The binder in this story covered a patch of beta strands, bordered by loops and a bit of helix, on a TIGR02450 family Trp-rich protein from Pseudomonadota. The patch offered a mix of hydrophobic side chains, polar amides and exposed backbone. The binder was a 120-residue nanobody, and a script chose substitutions to try on the best version so far, the working design. Every structure and binding change here came from a computer model assessing predicted interfaces, and none was measured.

Target sequence: MPTHRLNPNKLLMSKWTSTSPQQKEKHFLVTQLIRNEADMVVDCIIEAVINRNQYQLPWQNLTSATDWQQGWK

Starting nanobody: QVQLQESGGGLVQAGGSLRLSCAASGSFFSNGPMGWYRQAPGKQRELVAAISYRGSTKYANSVKGRFTISRDNAANTVYLQMNSLKPEDTAVYYCNVLGPGRGGILKIYWGQGTQVTVSS

Here is the predicted structure of the unmutated complex.
């Protein structure tokens, strides 16, 4: 499975492109990181640029190069 | 489409209490987590409390022991009981619910926010 090597602590404000856009939602921005009690990032909130819809996902979902490209492509 | 309506905010003296409510309405239900966030002027939005459908809770350290989150699943409603309020708790409080989204990620539905102001 192709993957991105990511540091989750550096994901805030990072730009992403969905490889399978739905509802014209292609470009996303990471707007918030969610941490556990050990101060480890567990989830992030991403925002679709086109409509400002927001989603919460495990940060590891962004490591899938099948589903995500880094940057706004 | 899910709509969320917060109520219960207002002005209160330090040491006082408020109870926030947030009801979700719309054509479908979610069994996802519900929660409360807050945002003070010039600060980033922060998690206050979250509760799973089954009742598991999580709190920001700054509110533990003073705030209690609860939910009524039959009413699609989440509550925040805020006791021992401090001026530092002054913020706009937003509720949310996580619902079905896409590709195994959850869509966030936000309320409009309710102002809580704690005077000294």
């Amino acid at each position: 499975m192709p993957t991105h090597r990511l540091n989750p602590n550096k994901l805030l404000m990072s730009k992403w492109t969905s490889t399978s856009p739905q509802q014209k939602e292609k470009h996303f921005l990471v707007t918030q990181l969610i941490r556990n009690e050990a101060d480890m990032v567990v989830d992030c909130i991403i925002e679709a640029v086109i409509n400002r819809n927001q989603y919460q996902l495990p940060w590891q979902n962004l490591t899938s190069a099948t589903d995500w490209q880094q940057g706004w492509k | 489409q899910v709509q969320l309506q917060e109520s219960g905010g207002g002005l209160v003296q330090a040491g006082g209490s408020l109870r926030l409510s947030c009801a979700a309405s719309g054509s479908f239900f979610s069994n996802g987590p519900m929660g409360w966030y807050r945002q003070a002027p010039g600060k980033q939005r922060e998690l206050v409390a979250a509760i799973s459908y089954r009742g598991s809770t999580k709190y920001a350290n700054s509110v533990k022991g003073r705030f209690t989150i609860s939910r009524d699943n039959a009413a699609n409603t989440v509550y925040l009981q805020m006791n021992s309020l401090k001026p530092e708790d002054t913020a706009v409080y937003y509720c949310n619910v996580l619902g079905p989204g896409r590709g195994g990620i959850l869509k966030i539905y936000w309320g409009q926010g309710t102002q809580v102001t704690v005077s000294s």

Residues are numbered sequentially along each chain, without an antibody numbering scheme. At the start, the nanobody's CDR3 loop lay along a target strand, with L106 and I108 pairing backbone to backbone with the target's Q56 and Q54. Nearby, the binder's R102 formed a salt bridge with target E25. From the framework, R45 hydrogen-bonded to target Q32, and W110 to target Q54.

The first mutant was L98D+L106V+I108K, and the predicted outcome was a large loss of affinity. All three sites were in CDR3. Binder L98 had rested against target Q56, while I108 had nestled among I45, Q54, Y55 and Q56. The model found no reliable placement for the mutant. Putting charges where hydrophobic side chains had packed may have been costly, since charged groups resist giving up their water, but no single substitution could be blamed.

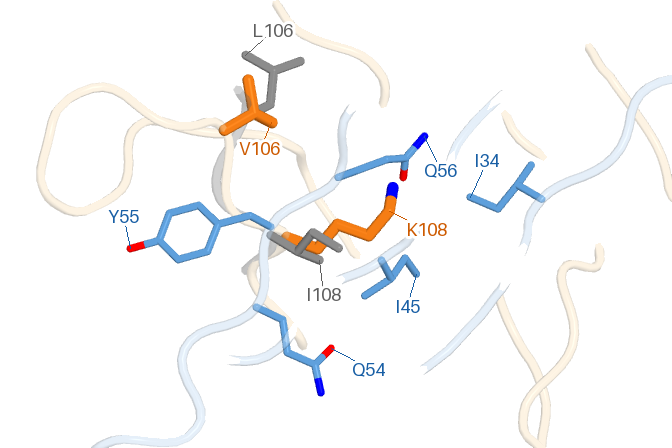
I108K and L106V, laid onto the earlier pose near target I45, Q54, Y55 and Q56, with old side chains in gray, new ones in orange and target residues in blue. Here and below, any dashes link polar atoms that lie close in one sampled model; the text counts only contacts that most of the models share.

As far as binding the target went, G104T was predicted to be beneficial. The CDR3 glycine had made no lasting contact, whereas threonine grazed the target's helical N61, and binder R102 gained a hydrogen bond to target S18. So light a touch hardly explained the gain, though threonine may also have steadied the loop. This mutant became the working design.

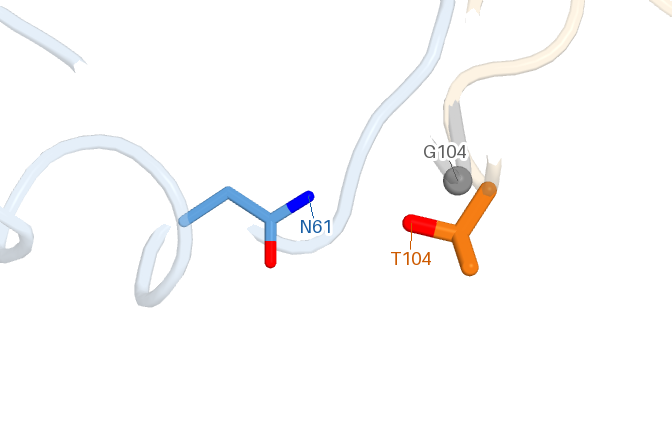
G104T beside target N61.

Adding L106N+K107V+I108M was expected to make binding much weaker. This rewrote the stretch that paired with the target strand, including K107, which had leaned on target Y55. No dependable pose emerged. Asparagine is a poor strand former and methionine is floppier than isoleucine, so the segment may have lost the shape it needed.

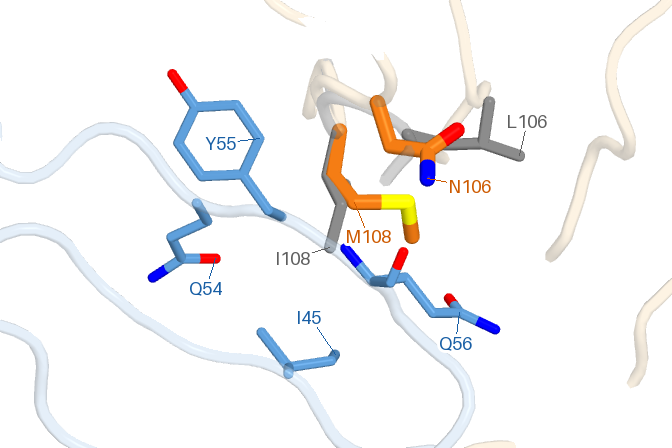
I108M and L106N, laid onto the earlier pose near target I45, Q54, Y55 and Q56.

For K58Q+G101L, the prediction was a steep drop in affinity. In CDR2, K58 had only skimmed target I34, R35 and V42, and glutamine made a hydrogen bond to the R35 backbone. In CDR3, leucine lost the faint contact G101 had with target Y55, and binder R102 let go of S18. These modest changes did not readily account for so large a drop.

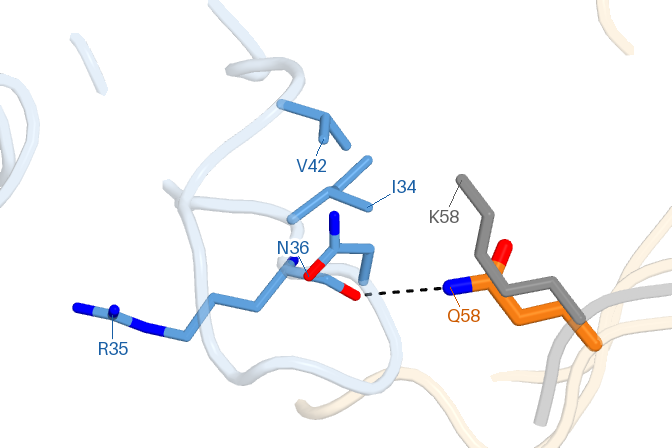
K58Q near target I34, R35, N36 and V42.

In binding terms, L106I+K107E+I108L was modelled as strongly detrimental. The backbone pairing with target Q54 and Q56 and the packing against Y55 gave way to an uncertain pose. The isoleucine and leucine swaps kept the hydrophobicity but moved the side-chain branches, and K107E reversed a charge. Either shape or charge could have been responsible.

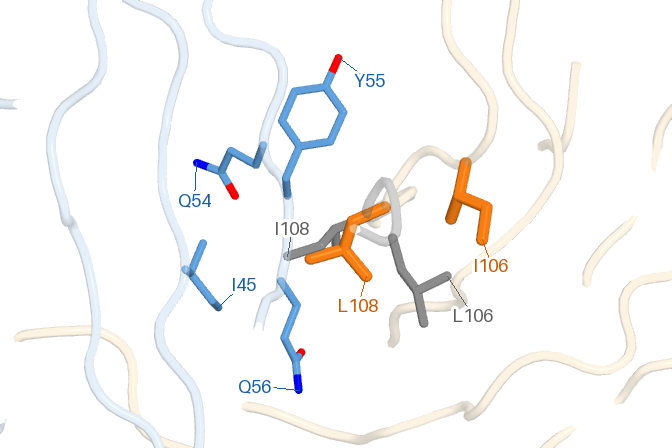
I108L and L106I, laid onto the earlier pose near target I45, Q54, Y55 and Q56.

Adding K58Q alone was expected to leave binding about the same. Like the lysine, the glutamine merely brushed the target, now at R35 and N36. Elsewhere, binder R45 gained a hydrogen bond to Q32 and R102 settled against F28, while framework Y37 lost its packing on I45. The earlier drop therefore seemed to involve G101L, alone or in that pairing. The working design still carried only G104T.

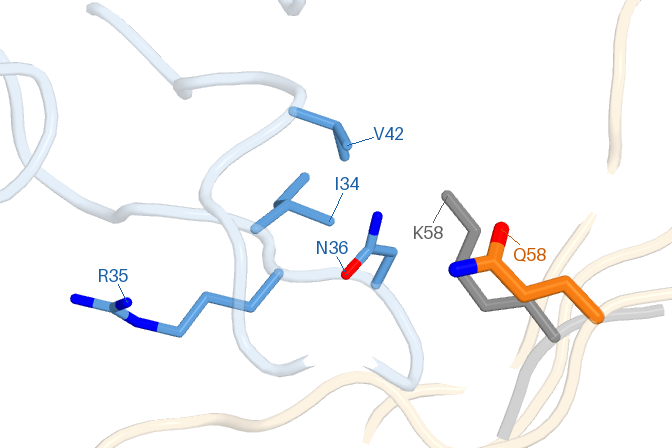
K58Q near target I34, R35, N36 and V42.

With R102L+I108Y, the predicted result was a severe loss of affinity. Binder R102 had bonded to target S18, lain against Q22 and Y55, and paired with E25. A leucine side chain could supply neither polar interaction, and tyrosine may have been too bulky for the space I108 filled. The model could not place this mutant with confidence, so both ideas remained conjecture.

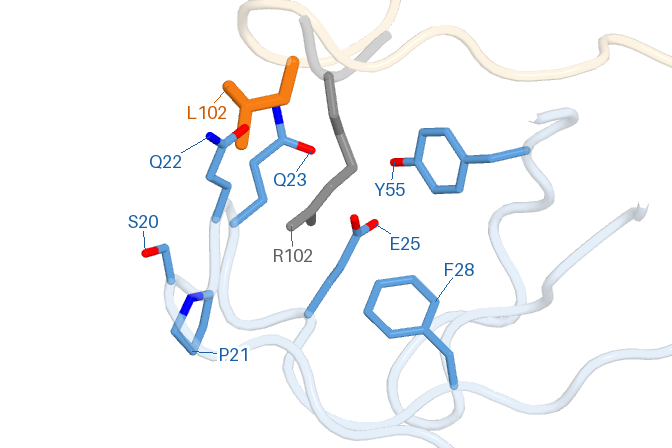
R102L, laid onto the earlier pose near target Q22, E25, F28 and Y55.

Where binding was concerned, R102Y was computed to be detrimental. Tyrosine kept the packing on target Q22 and Y55 but gave up the S18 hydrogen bond and the E25 salt bridge. The framework also loosened: binder Y37 left Q32 and I45, and R45 lost its backbone hydrogen bond to Q32. The cost may have come from this wider shift as much as from the missing charge.

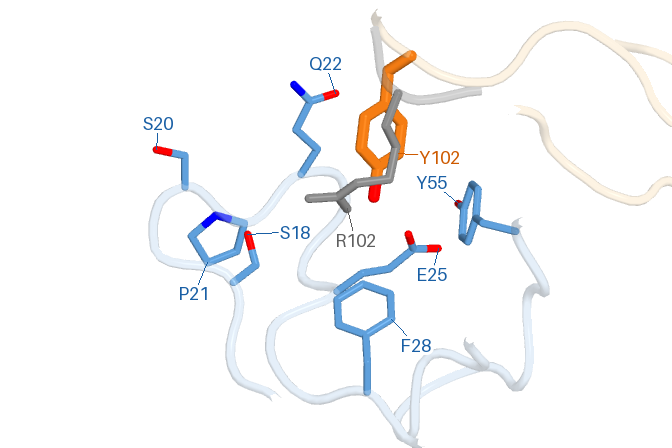
R102Y near target S18, Q22, E25 and Y55.

Introducing T104A+I108V was expected to weaken binding greatly. Binder T104 had only a glancing contact with target N61, whereas I108 was well surrounded, and the mutant had no convincing pose. Valine is one carbon shorter than isoleucine and may have left a gap against target I45 and the Q54 to Q56 strand, although the alanine could have contributed too.

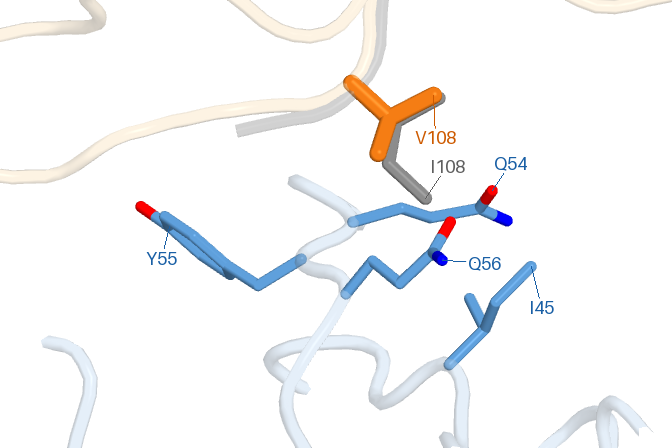
I108V, laid onto the earlier pose near target I45, Q54, Y55 and Q56.

For L106G, the model predicted a large loss of affinity. Glycine preserved the backbone hydrogen bond to target Q56, yet binder Y37 came away from Q32 and I45, and R45 lost its backbone bond to Q32. Glycine lets a chain bend freely, so a plausible reading was that the paired strand needed a side chain here to hold its shape and keep the framework seated.

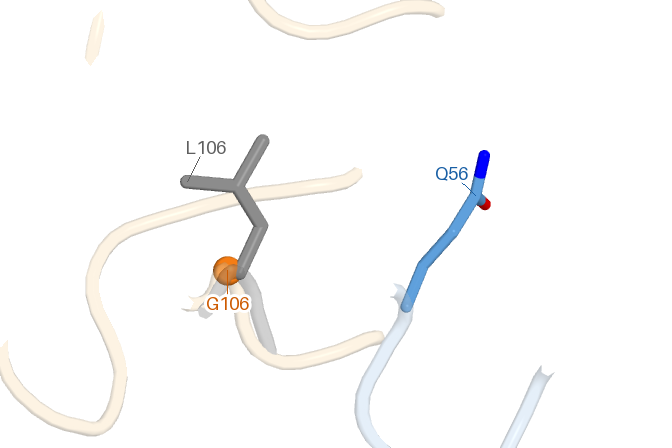
L106G beside target Q56.

For binding, I105V+L106I+I108L was predicted to be highly detrimental. Binder I105 had sat against target Y55 and L57, next to the backbone-paired positions 106 and 108. All three replacements stayed aliphatic, and still no trustworthy pose was found. Hydrophobicity alone was apparently not enough along this stretch, where length and branching probably mattered as well.

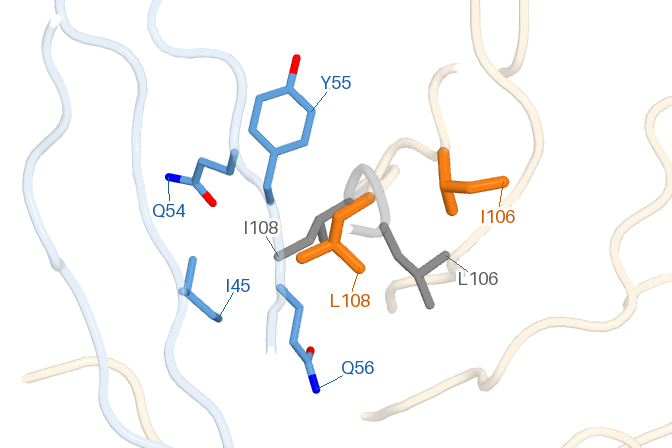
I108L and L106I, laid onto the earlier pose near target I45, Q54, Y55 and Q56.

Adding K58I+L98Y+I105L was expected to make binding far weaker. It put a hydrophobic group at the lightly engaged CDR2 site near target R35, a ring where L98 had met Q56, and a differently branched chain by Y55 and L57. The model did not settle on a binding mode. Crowding by the tyrosine was one possibility, but the contacts could not separate the three.

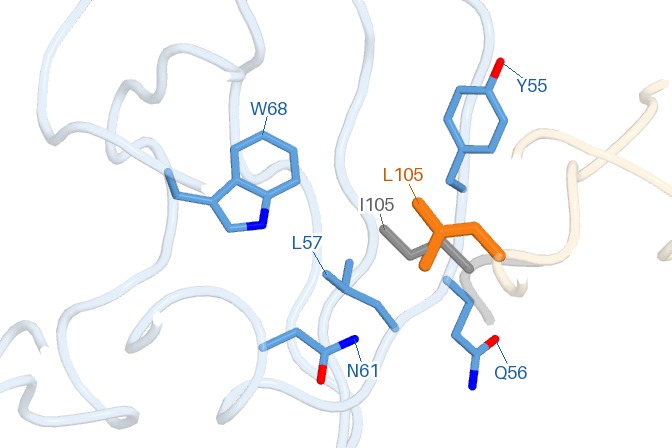
I105L near target Y55, L57, N61 and W68.

With R102N+K107P, the predicted outcome was a sharp fall in affinity. The nanobody adopted a different pose, in which neither new residue held on to the target. Gone were R102's interactions with S18, Q22, E25 and Y55, and K107's packing on Y55. Proline lacks a backbone NH and fits poorly within strands, so it may have distorted the segment between the two backbone-paired residues.

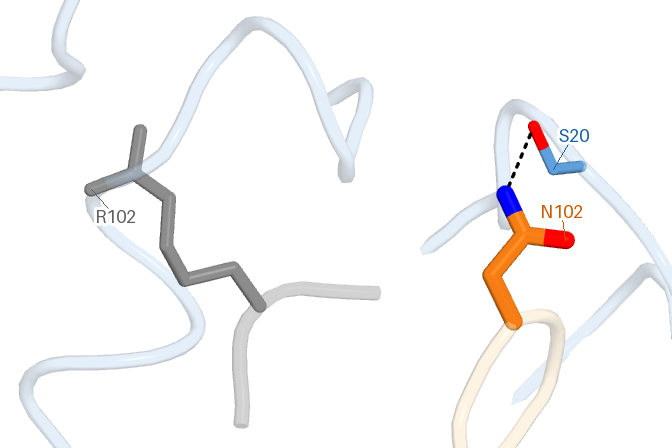
R102N near target S20, with the old binder laid onto the new pose.

As for binding the target, L106F+K107L was computed to be very detrimental. Phenylalanine kept the backbone bond to target Q56, and leucine packed against N53 as well as Y55, while binder Y37 lost contact with I45. The local contacts looked intact and offered little explanation, though making these positions bulkier or greasier had brought no predicted benefit.

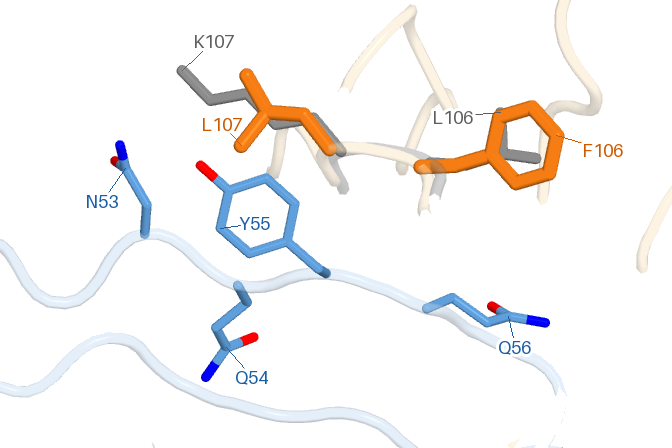
K107L and L106F along target N53, Q54, Y55 and Q56.

Introducing G101L+T104G+L106Q was expected to tighten binding. The restored glycine at 104 made a backbone hydrogen bond to target N61, which threonine had only grazed. Q106 kept the backbone pairing with Q56, and L101 lost the faint touch on Y55 without finding another partner. Binder R102 gave up S18, Q22 and the E25 salt bridge, so these were dispensable in this setting.

The loop may have rearranged, with flexible glycine bringing its backbone toward N61 and glutamine suiting the polar strand, but no substitution could be credited individually. G101L had earlier been part of a large predicted loss, which suggested that its effect depended on its neighbours. All three changes entered the working design.

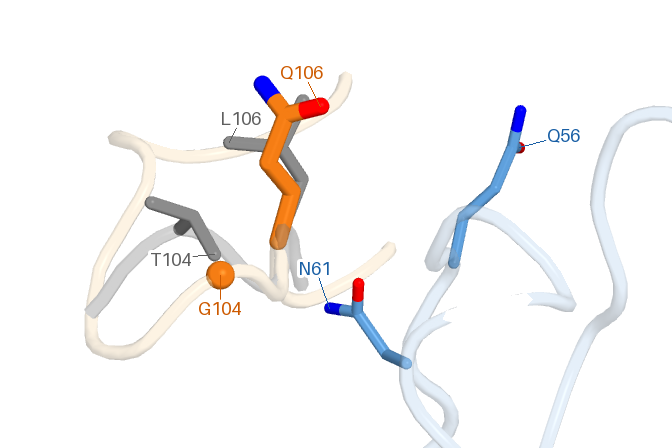
L106Q and T104G beside target Q56 and N61.

For K58Q+I105L, the prediction was a gain of affinity. By now binder K58 was hydrogen-bonding to the backbone of target R35, and glutamine did the same. Leucine at 105 packed on Y55 and L57, just as isoleucine had. The unchanged partners left the gain unexplained, though a better fit against that hydrophobic pair, or less positive charge beside R35, might have helped. Both substitutions were kept.

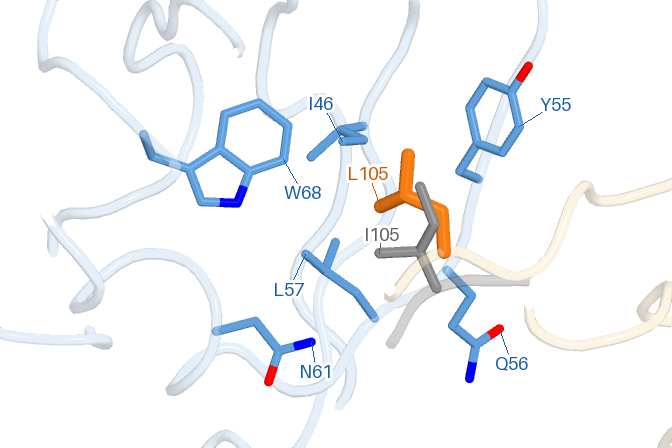
I105L near target I46, Y55, L57 and W68.

That mutant was the best design overall. It differed from the start by K58Q+G101L+I105L+L106Q, with position 104 back to glycine. Its predicted binding was far better than the starting nanobody's, and its interface was modelled with confidence.

Final nanobody: QVQLQESGGGLVQAGGSLRLSCAASGSFFSNGPMGWYRQAPGKQRELVAAISYRGSTQYANSVKGRFTISRDNAANTVYLQMNSLKPEDTAVYYCNVLGPLRGGLQKIYWGQGTQVTVSS

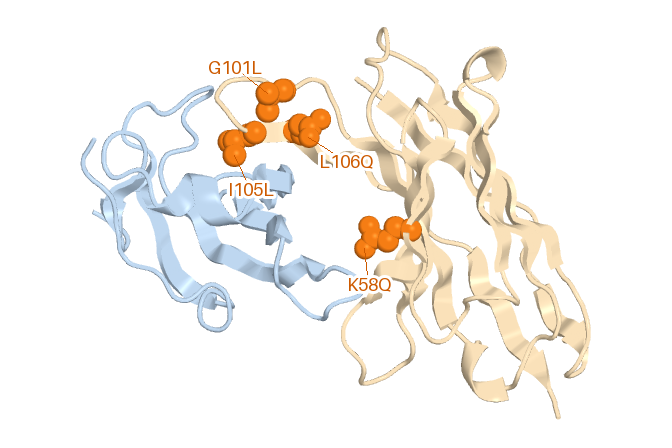
The whole final complex, with the target in pale blue, the binder in pale orange and the side chains that differ from the start as orange spheres.

For this target, the predictions favored a CDR3 that paired its backbone with Q54 and Q56 through binder positions 108 and 106. Isoleucine was the choice at 108, packed against target I45 and that strand. Every mutant replacing it fared far worse in the model, although each carried other changes too. The best design had glutamine at 106, leucine at 105 against target Y55 and L57, lysine at 107 along N53 and Y55, leucine at 98 on Q56, and glycine at 104 offering its backbone to N61.

Around that core, the predictions favored mostly polar support: binder Y37 and R45 on target Q32, W110 bonding to Q54, Q58 reaching the R35 backbone, and framework K64 forming a salt bridge with E37. Arginine was preferred to tyrosine at 102, though its salt bridge was not required. The predictions argued against glycine at 106 and against combinations that put proline at 107, charge at 98 and 108, or aromatic bulk at 98, 106 or 108. Even mild aliphatic swaps were risky when they involved 108, and a substitution's predicted value could change with the loop around it.